# Reading a nanobody interface through its mutations

The starting design is a nanobody of 124 residues that rests all three of its binding loops, the CDRs, on an IPT/TIG domain-containing protein from a Deltaproteobacteria bacterium.

Target sequence: MIRAGVSAMLGIASVTLASCTDDGGPRLHAATPASSVAGGMTVLTGTRLCGESGNCATAGGAVRIGLDDAVQANITMYSDTSAEIRIPTVTPVGPTSIVLTVNEKASNTLAFEILPP

Starting design: QVQLVESGGGLVQAGGSLRLSCAASRRTDGIQEMAWFRQAPGKEREFVAKINWIDGETTYGDSVKGRFTISRDKGKNTVYLQMDSLKPEDTAVYYCAARPVVFDSDSEEQYPYWGQGTQVTVSS

Computed backbone of the complex, before any changes:
Amino acid sequence: MIRAGVSAMLGIASVTLASCTDDGGPRLHAATPASSVAGGMTVLTGTRLCGESGNCATAGGAVRIGLDDAVQANITMYSDTSAEIRIPTVTPVGPTSIVLTVNEKASNTLAFEILPP
Amino acid sequence: QVQLVESGGGLVQAGGSLRLSCAASRRTDGIQEMAWFRQAPGKEREFVAKINWIDGETTYGDSVKGRFTISRDKGKNTVYLQMDSLKPEDTAVYYCAARPVVFDSDSEEQYPYWGQGTQVTVSS
């Protein structure tokens, strides 16, 4: 097994201790656009968005927007390097964050902003 | 892997009602949409209804609109199909399906996960 992977959290932060995995979690690079109204769309780019397998039909990622009371976004296009999401209409206005979780591993936190309507 | 298990099928007289259930097993994180399809003997599989797992929005096939209701219980990872005013034409094997994205298309090839099916027979 590869042990050097403990430091593989460069730019990918796990909020839990990784006991046997050196790198397996998704990483978010950017949202394009980096802001949108509730109900709008954005495209997340990154790596391993469909998990270690790269099989997006079976991976089942979940995208959440917010810190304490995060809401789940719909995924409308999904590949290992990109995910188009629809922002829920109930999402509060203001600065927020996006996290993608796949196979129980969370991405880094990506800054985002919900614009007033 | 996602596993879908249907239940609730059986024999019912025309005009009667049945409720189908489809339980999703563990590894269902990220399911975005669930649907019911049906296949009568000698016919192609037909879209019946779908529900957006996240927001609850529903869509129905024309032949069942007004008679069938799809719903979900997120706490139980279960989708339901309430079938009322059943007709002999509703006789089919009913299949539960799920997918990790929301699409406008109701085509069966857009669903990677399927249950084994449950038989519904409506007698005259």
């Amino acid at each position: 097994m590869i042990r050097a992977g403990v430091s593989a959290m460069l730019g990918i932060a796990s909020v839990t201790l990784a006991s046997c995995t050196d790198d397996g979690g998704p990483r978010l690079h950017a949202a394009t656009p980096a802001s949108s109204v509730a109900g709008g769309m954005t495209v997340l780019t990154g790596t391993r968005l469909c998990g270690e397998s790269g099989n997006c039909a079976t991976a089942g990622g979940a995208v959440r927007i917010g810190l304490d009371d995060a809401v789940q976004a719909n995924i409308t296009m999904y590949s290992d390097t990109s995910a188009e999401i629809r922002i829920p209409t109930v999402t509060p206005v203001g600065p927020t964050s996006i996290v993608l979780t796949v196979n129980e591993k969370a991405s880094n936190t990506l800054a985002f902003e919900i614009l007033p309507p | 892997q996602v596993q879908l298990v249907e239940s609730g099928g059986g024999l019912v007289q025309a005009g009667g009602s049945l409720r189908l259930s489809c339980a999703a097993s563990r590894r269902t994180d990220g399911i975005q949409e669930m649907a019911w399809f049906r296949q009568a003997p000698g016919k192609e599989r037909e879209f019946v209804a779908k529900i957006n797992w996240i927001d609850g929005e529903t869509t129905y096939g024309d032949s069942v609109k007004g008679r069938f209701t799809i719903s979900r219980d997120k706490g139980k990872n279960t989708v339901y199909l309430q079938m009322d005013s059943l007709k002999p034409e509703d006789t089919a094997v009913y299949y539960c399906a799920a997918r990790p994205v929301v699409f406008d298309s109701d085509s069966e090839e857009q669903y990677p996960y399927w249950g084994q099916g449950t038989q519904v027979t409506v007698s005259s």

Residues are numbered sequentially along each chain, not by an antibody scheme. Every structure here, and every gain or loss of binding, comes from computation and has not been checked by experiment.

The nanobody gathers around a target strand carrying Asn74 and Ile75. Gln32 of CDR1 packs against both and hydrogen-bonds to the Ile75 backbone. In CDR2, Asn52 hydrogen-bonds to Asn74, Ile54 lies against Gln72 and Asn74, and Asp55 forms a salt bridge with the target's Arg86.

In CDR3, Val101 leans on Ile75 and Tyr78, while Val102 touches Asn74 and pairs backbone to backbone with Ile75. Pro100, Pro112 and Tyr113 meet a target loop at Ala57 and Thr58.

Each step mutates the parent sequence, meaning the best design so far, and is compared with it.

## Step 1: D55Y

What happens when an acid in CDR2 becomes an aromatic residue?

Prediction: D55Y is expected to weaken binding greatly. Asp55 pairs with the target's Arg86, and neutral tyrosine cannot form that salt bridge, a likely cause. The variant has no reliable pose, so its contacts are unknown.

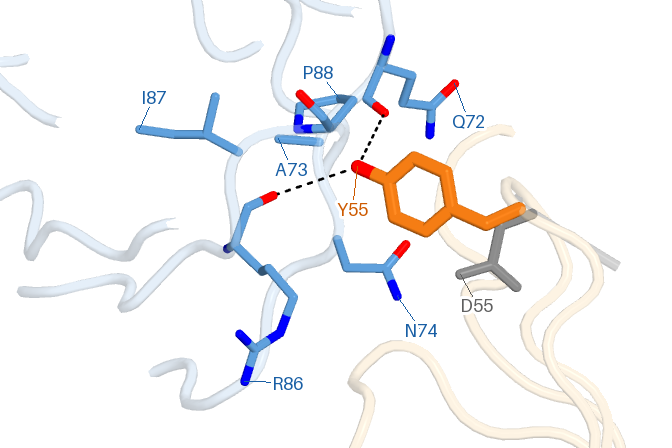
D55Y near the target's Asn74 and Arg86, with the old side chain gray, the new one orange and target residues blue. Each close-up shows one of several predicted models, with close polar atoms joined by dashes; the discussion ignores those that don't recur across predictions.

## Step 2: P100S

Does CDR3 benefit from a small, flexible serine in place of proline?

Prediction: The variant is far inferior by the score, and its placement is uncertain. Pro100 rests on the target's Ala57. Serine may give up the ring's packing and rigidity without offering enough in return.

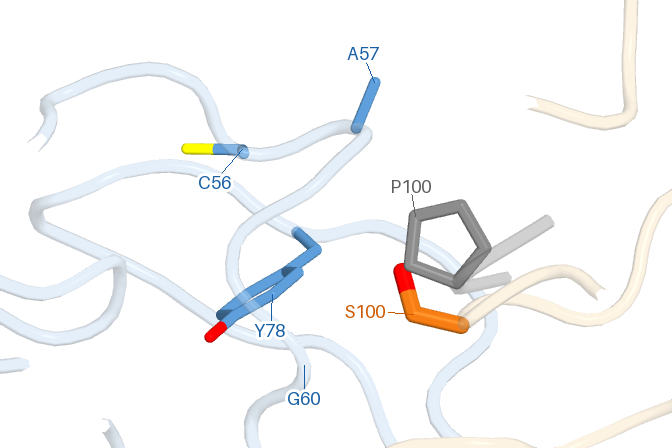
P100S beside the target's Cys56, Ala57 and Tyr78.

## Step 3: D55K/P100K/F103N

How do two lysines fare, together with an asparagine in CDR3?

Prediction: The combination is predicted to be very harmful, and no dependable pose emerges. The parent's Phe103 only grazes the target's Thr76, whereas Lys55 puts a positive charge where an acid meets Arg86. Repulsion is plausible, but the three mutations cannot be separated.

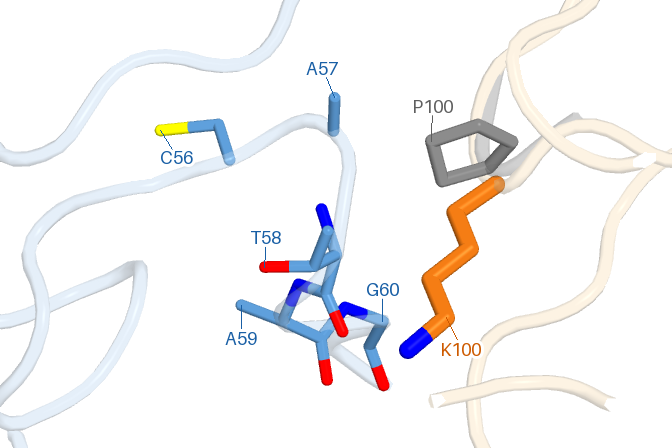
P100K, overlaid on the parent's pose, near target residues Cys56 to Gly60.

## Step 4: D29H

Can histidine stand in for an aspartate in CDR1?

Prediction: Binding is computed to weaken sharply. Asp29 only brushes the target's Gly60, and the variant cannot be placed with confidence, so the contacts do not explain the loss.

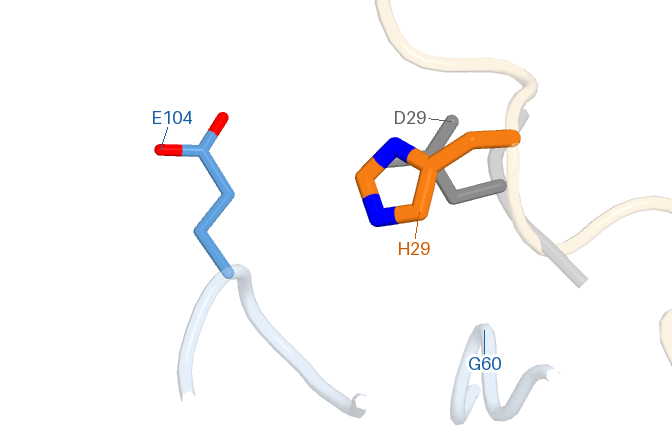
D29H with the target's Gly60 and Glu104.

## Step 5: I54Q/D55N/P100N

What if three positions across CDR2 and CDR3 take neutral amides?

Prediction: This design is markedly inferior by the score, with no trustworthy pose. It removes the charge that pairs with the target's Arg86, the hydrophobic side chain against Gln72 and Asn74, and the proline on Ala57. Any of these could contribute.

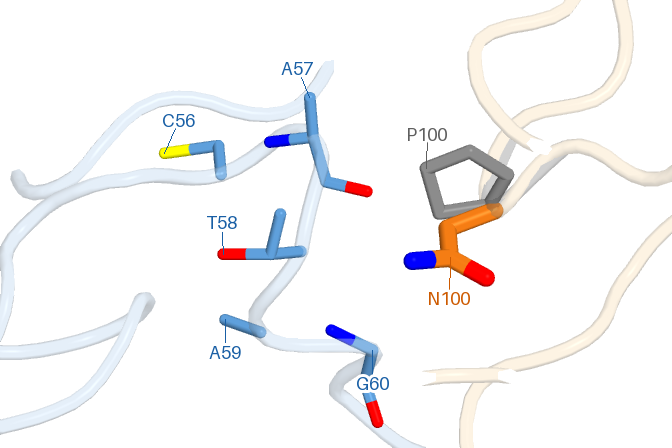
P100N, superimposed on the parent's pose, beside target residues Cys56 to Gly60.

## Step 6: N52S

Will a shorter polar side chain serve in CDR2?

Prediction: N52S is predicted to be strongly harmful. Asn52 hydrogen-bonds to the target's Asn74, and serine may be too short to reach. The modelled pose is too uncertain to confirm this. The starting design is still the parent sequence.

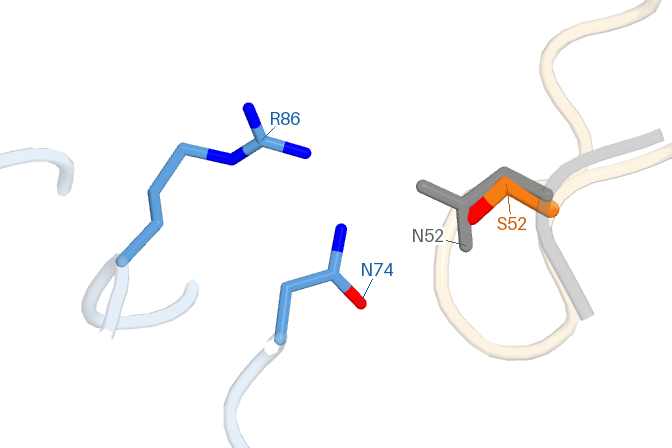
N52S near the target's Asn74 and Arg86.

## Step 7: D55E/P100N/F103Q

How does a longer acid in CDR2 combine with two amides in CDR3?

Prediction: Together they are expected to strengthen binding greatly, and this becomes the parent sequence. Glu55 keeps the salt bridge with the target's Arg86, and Gln103, like the phenylalanine, only skims Thr76.

The contacts change most at position 100. Where proline sits on Ala57, asparagine hydrogen-bonds to the backbone of Cys56 and Ala59 and packs against Ala59 and Tyr78. An amide can both donate and accept hydrogen bonds, which suits exposed loop backbone. Still, no mutation earns the credit alone, and step 5 shows that Asn100 does not guarantee a gain.

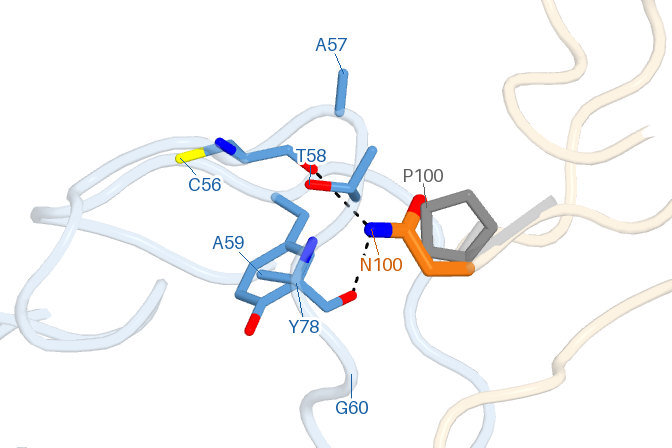
P100N among the target's Cys56, Ala57, Ala59 and Tyr78.

## Step 8: I54L

Does it matter if a CDR2 isoleucine becomes its isomer?

Prediction: I54L is computed to weaken binding severely, and no convincing pose is found. Ile54 fits against the target's Gln72 and Asn74. Leucine is similarly hydrophobic but branches farther from the backbone, which suggests that shape matters here.

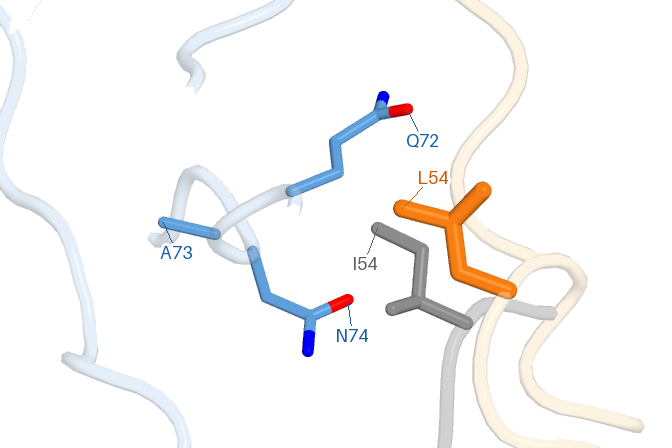
I54L beside the target's Gln72, Ala73 and Asn74.

## Step 9: Y113A

What follows from trimming a CDR3 tyrosine to alanine?

Prediction: Y113A is predicted to be helpful and is carried forward. In the parent, Tyr113 packs on the target's Thr58 and hydrogen-bonds to its backbone, while Ala113 makes no lasting contact. Lost contacts do not explain a gain, though a smaller residue might let CDR3 settle more easily.

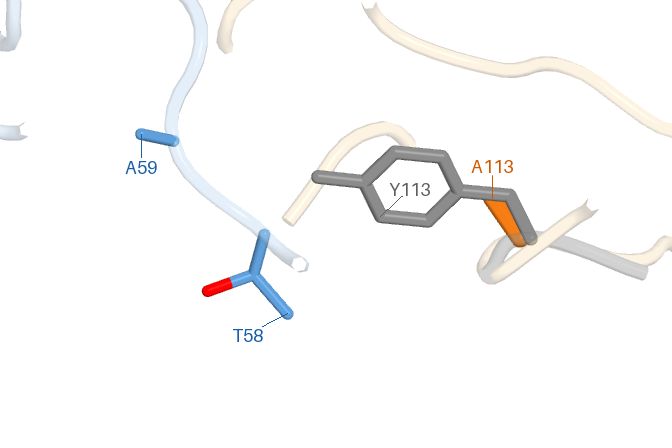
Y113A near the target's Thr58 and Ala59.

## Step 10: P112A

And if the neighbouring proline also becomes alanine?

Prediction: The variant is superior by the score and becomes the parent sequence. Pro112 presses on the target's Ala57, which Ala112 only grazes. Added backbone freedom may help, but again the contacts alone give no reason.

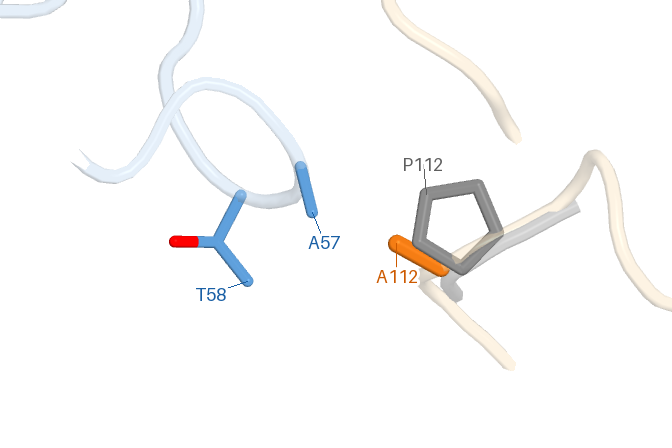
P112A beside the target's Ala57 and Thr58.

## Step 11: N100K

How does a long, charged lysine compare with asparagine in CDR3?

Prediction: N100K is expected to weaken binding substantially. Lysine keeps a hydrogen bond to the target's Ala59 backbone, trades the one at Cys56 for Ala57, and packs on Ala59 and Gly60 instead of Tyr78. The binder's Val101 gains contact with Thr76. The compact amide's particular fit to Cys56 and Tyr78 seems to be worth more than these replacements.

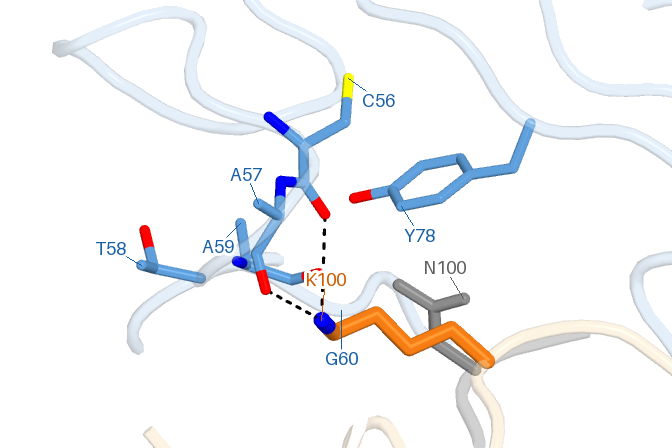
N100K with target residues Cys56 to Gly60 and Tyr78.

## Step 12: G30H

What does adding a side chain to a CDR1 glycine do?

Prediction: The mutation is predicted to be very harmful. Gly30 lightly touches the target's Gly60 and Gly61, while histidine packs against Gly60. The closer contact may come with crowding, or the loop may need a backbone shape that glycine adopts more easily.

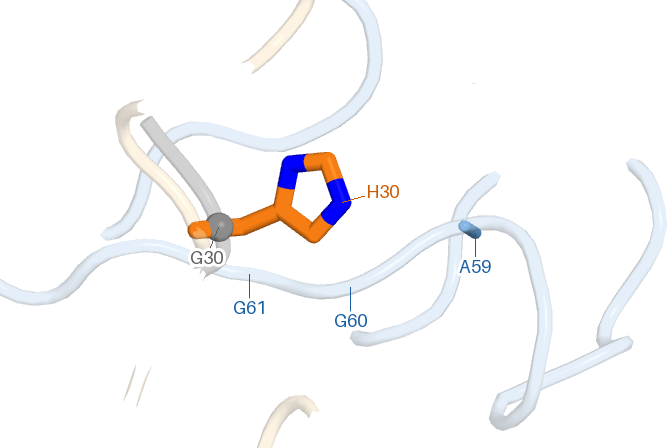
G30H next to the target's Ala59, Gly60 and Gly61.

## Step 13: D29E/I54F/E55P

How does a longer CDR1 acid fare alongside phenylalanine and proline in CDR2?

Prediction: The trio is far inferior by the score. Glu29 retains the backbone hydrogen bond that Asp29 now makes to the target's Gln72. Phe54 still packs on Gln72, but meets Asn74 through a backbone hydrogen bond in place of packing. Pro55 loses the Arg86 salt bridge and scarcely touches Asn74.

Elsewhere, the binder's Gln32 and Asn52 lose their hold on Asn74, although Val101 picks up Thr76. Disruption around Asn74 and Arg86 probably outweighs the new contacts.

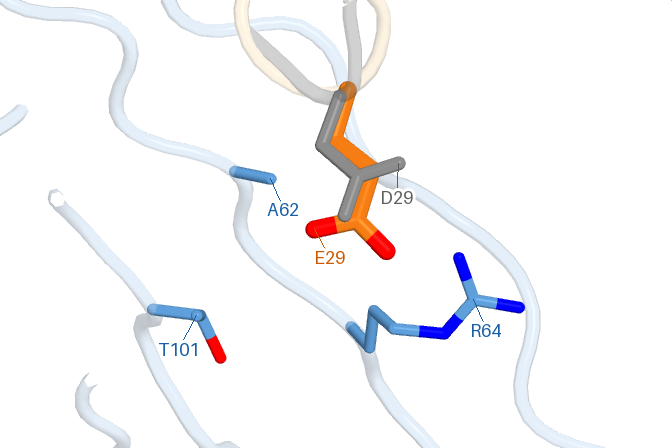
D29E with the target's Ala62, Arg64 and Thr101.

## Step 14: Q32N/E55D/V102F

What if two side chains shorten while a CDR3 valine grows into phenylalanine?

Prediction: Binding is computed to weaken considerably. Asn32 preserves the hydrogen bonds to the target's Asn74 and Ile75 but loses glutamine's packing on them. Asp55 keeps the salt bridge. Phe102 retains valine's contacts and also reaches Arg86, and the binder's Gln103 gains a hydrogen bond to the Thr76 backbone. Lost packing or added bulk could be responsible, but neither is tested alone.

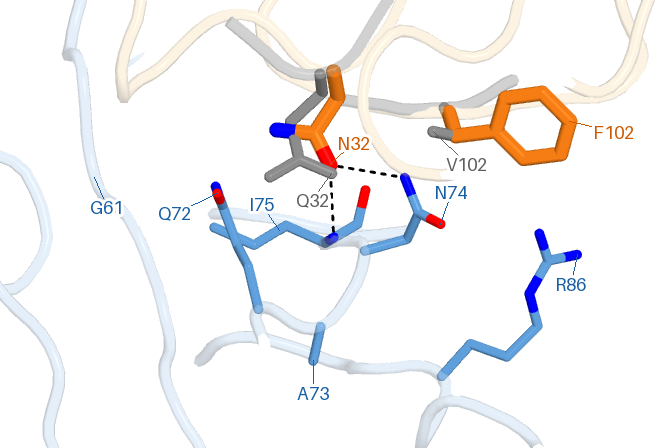
Q32N and V102F around the target's Asn74, Ile75 and Arg86.

## Step 15: N100F/V101W/Q103S

How does CDR3 respond to two aromatic residues and a serine?

Prediction: The set is predicted to be highly harmful. Phe100 lies on the target's Ala57, Thr58 and Gly60, without asparagine's hydrogen bonds or Tyr78 contact. Trp101 packs on Ala57 instead of Ile75, and Ser103 drifts clear of Thr76. The binder's Val102 gains Thr76, but Glu55 loses Arg86, suggesting that the bulkier loop shifts the wider interface.

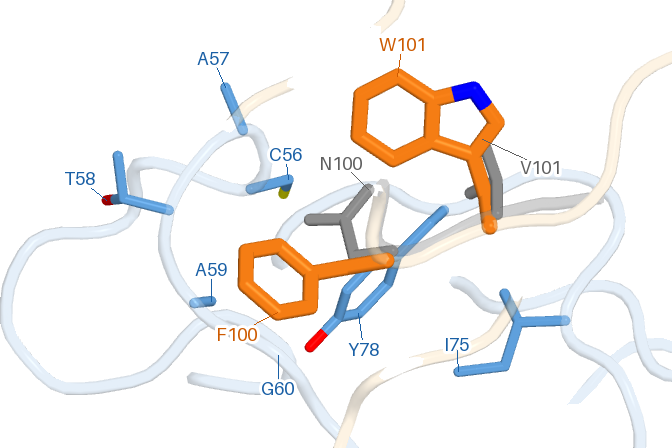
N100F and V101W near target residues Cys56 to Gly60, Ile75 and Tyr78.

## Step 16: I31R/I54R/V101M

What about arginines in CDR1 and CDR2, with methionine in CDR3?

Prediction: These are expected to weaken binding greatly, and the pose is unreliable. In the parent, Ile31 brushes the target's Gln72, Ile54 packs on Gln72 and Asn74, and Val101 rests on Ile75. Long, flexible replacements may fit poorly, though their separate effects are unknown.

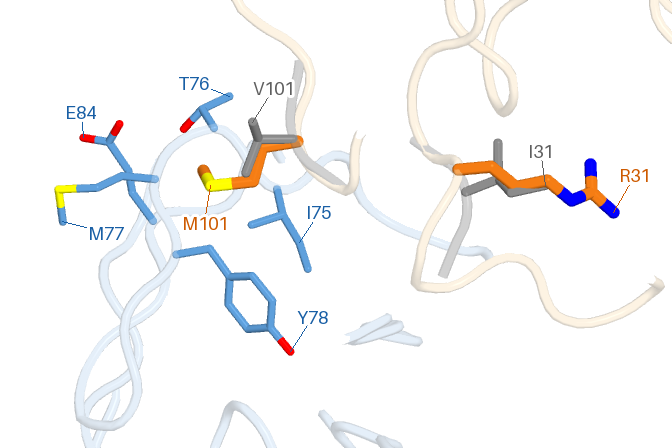
V101M and I31R, laid onto the parent's pose, with the target's Ile75, Thr76, Tyr78 and Glu84.

## The final design

The best design is the one from step 10, carrying D55E/P100N/F103Q/P112A/Y113A. It is far superior to the start by the score, and its interface is modelled with confidence.

Final sequence: QVQLVESGGGLVQAGGSLRLSCAASRRTDGIQEMAWFRQAPGKEREFVAKINWIEGETTYGDSVKGRFTISRDKGKNTVYLQMDSLKPEDTAVYYCAARNVVQDSDSEEQYAAWGQGTQVTVSS

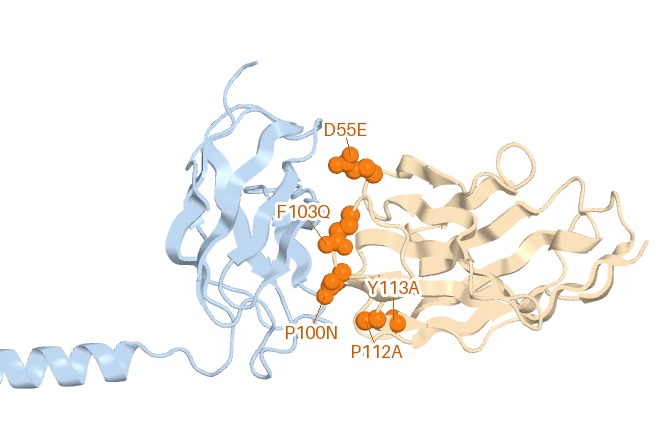
The whole final complex, with the target pale blue, the binder pale orange and side chains that differ from the start as orange spheres.

## What this target wants from a binder

The predictions favor a close fit around the target's Asn74 and Ile75. The binder supplies it with amides at Gln32 and Asn52, and with branched hydrophobic residues at Ile54, Val101 and Val102, the last also pairing with the strand's backbone. At the rim, the binder's Arg27 hydrogen-bonds to the target's Asn103, and the Asp29 backbone to Gln72.

They also favor an acid at binder position 55, facing Arg86, and asparagine at 100, bonding to the backbone of Cys56 and Ala59. Alanine is preferred at 112 and 113, even at the cost of contacts.

The changes to avoid, by these predictions, are removing the charge at 55, shortening Asn52, reshaping Ile54, putting histidine at 29 or 30, and placing serine or lysine at 100. Bulkier residues at 100 to 102 are also suspect, although the aromatic ones appear only in combinations.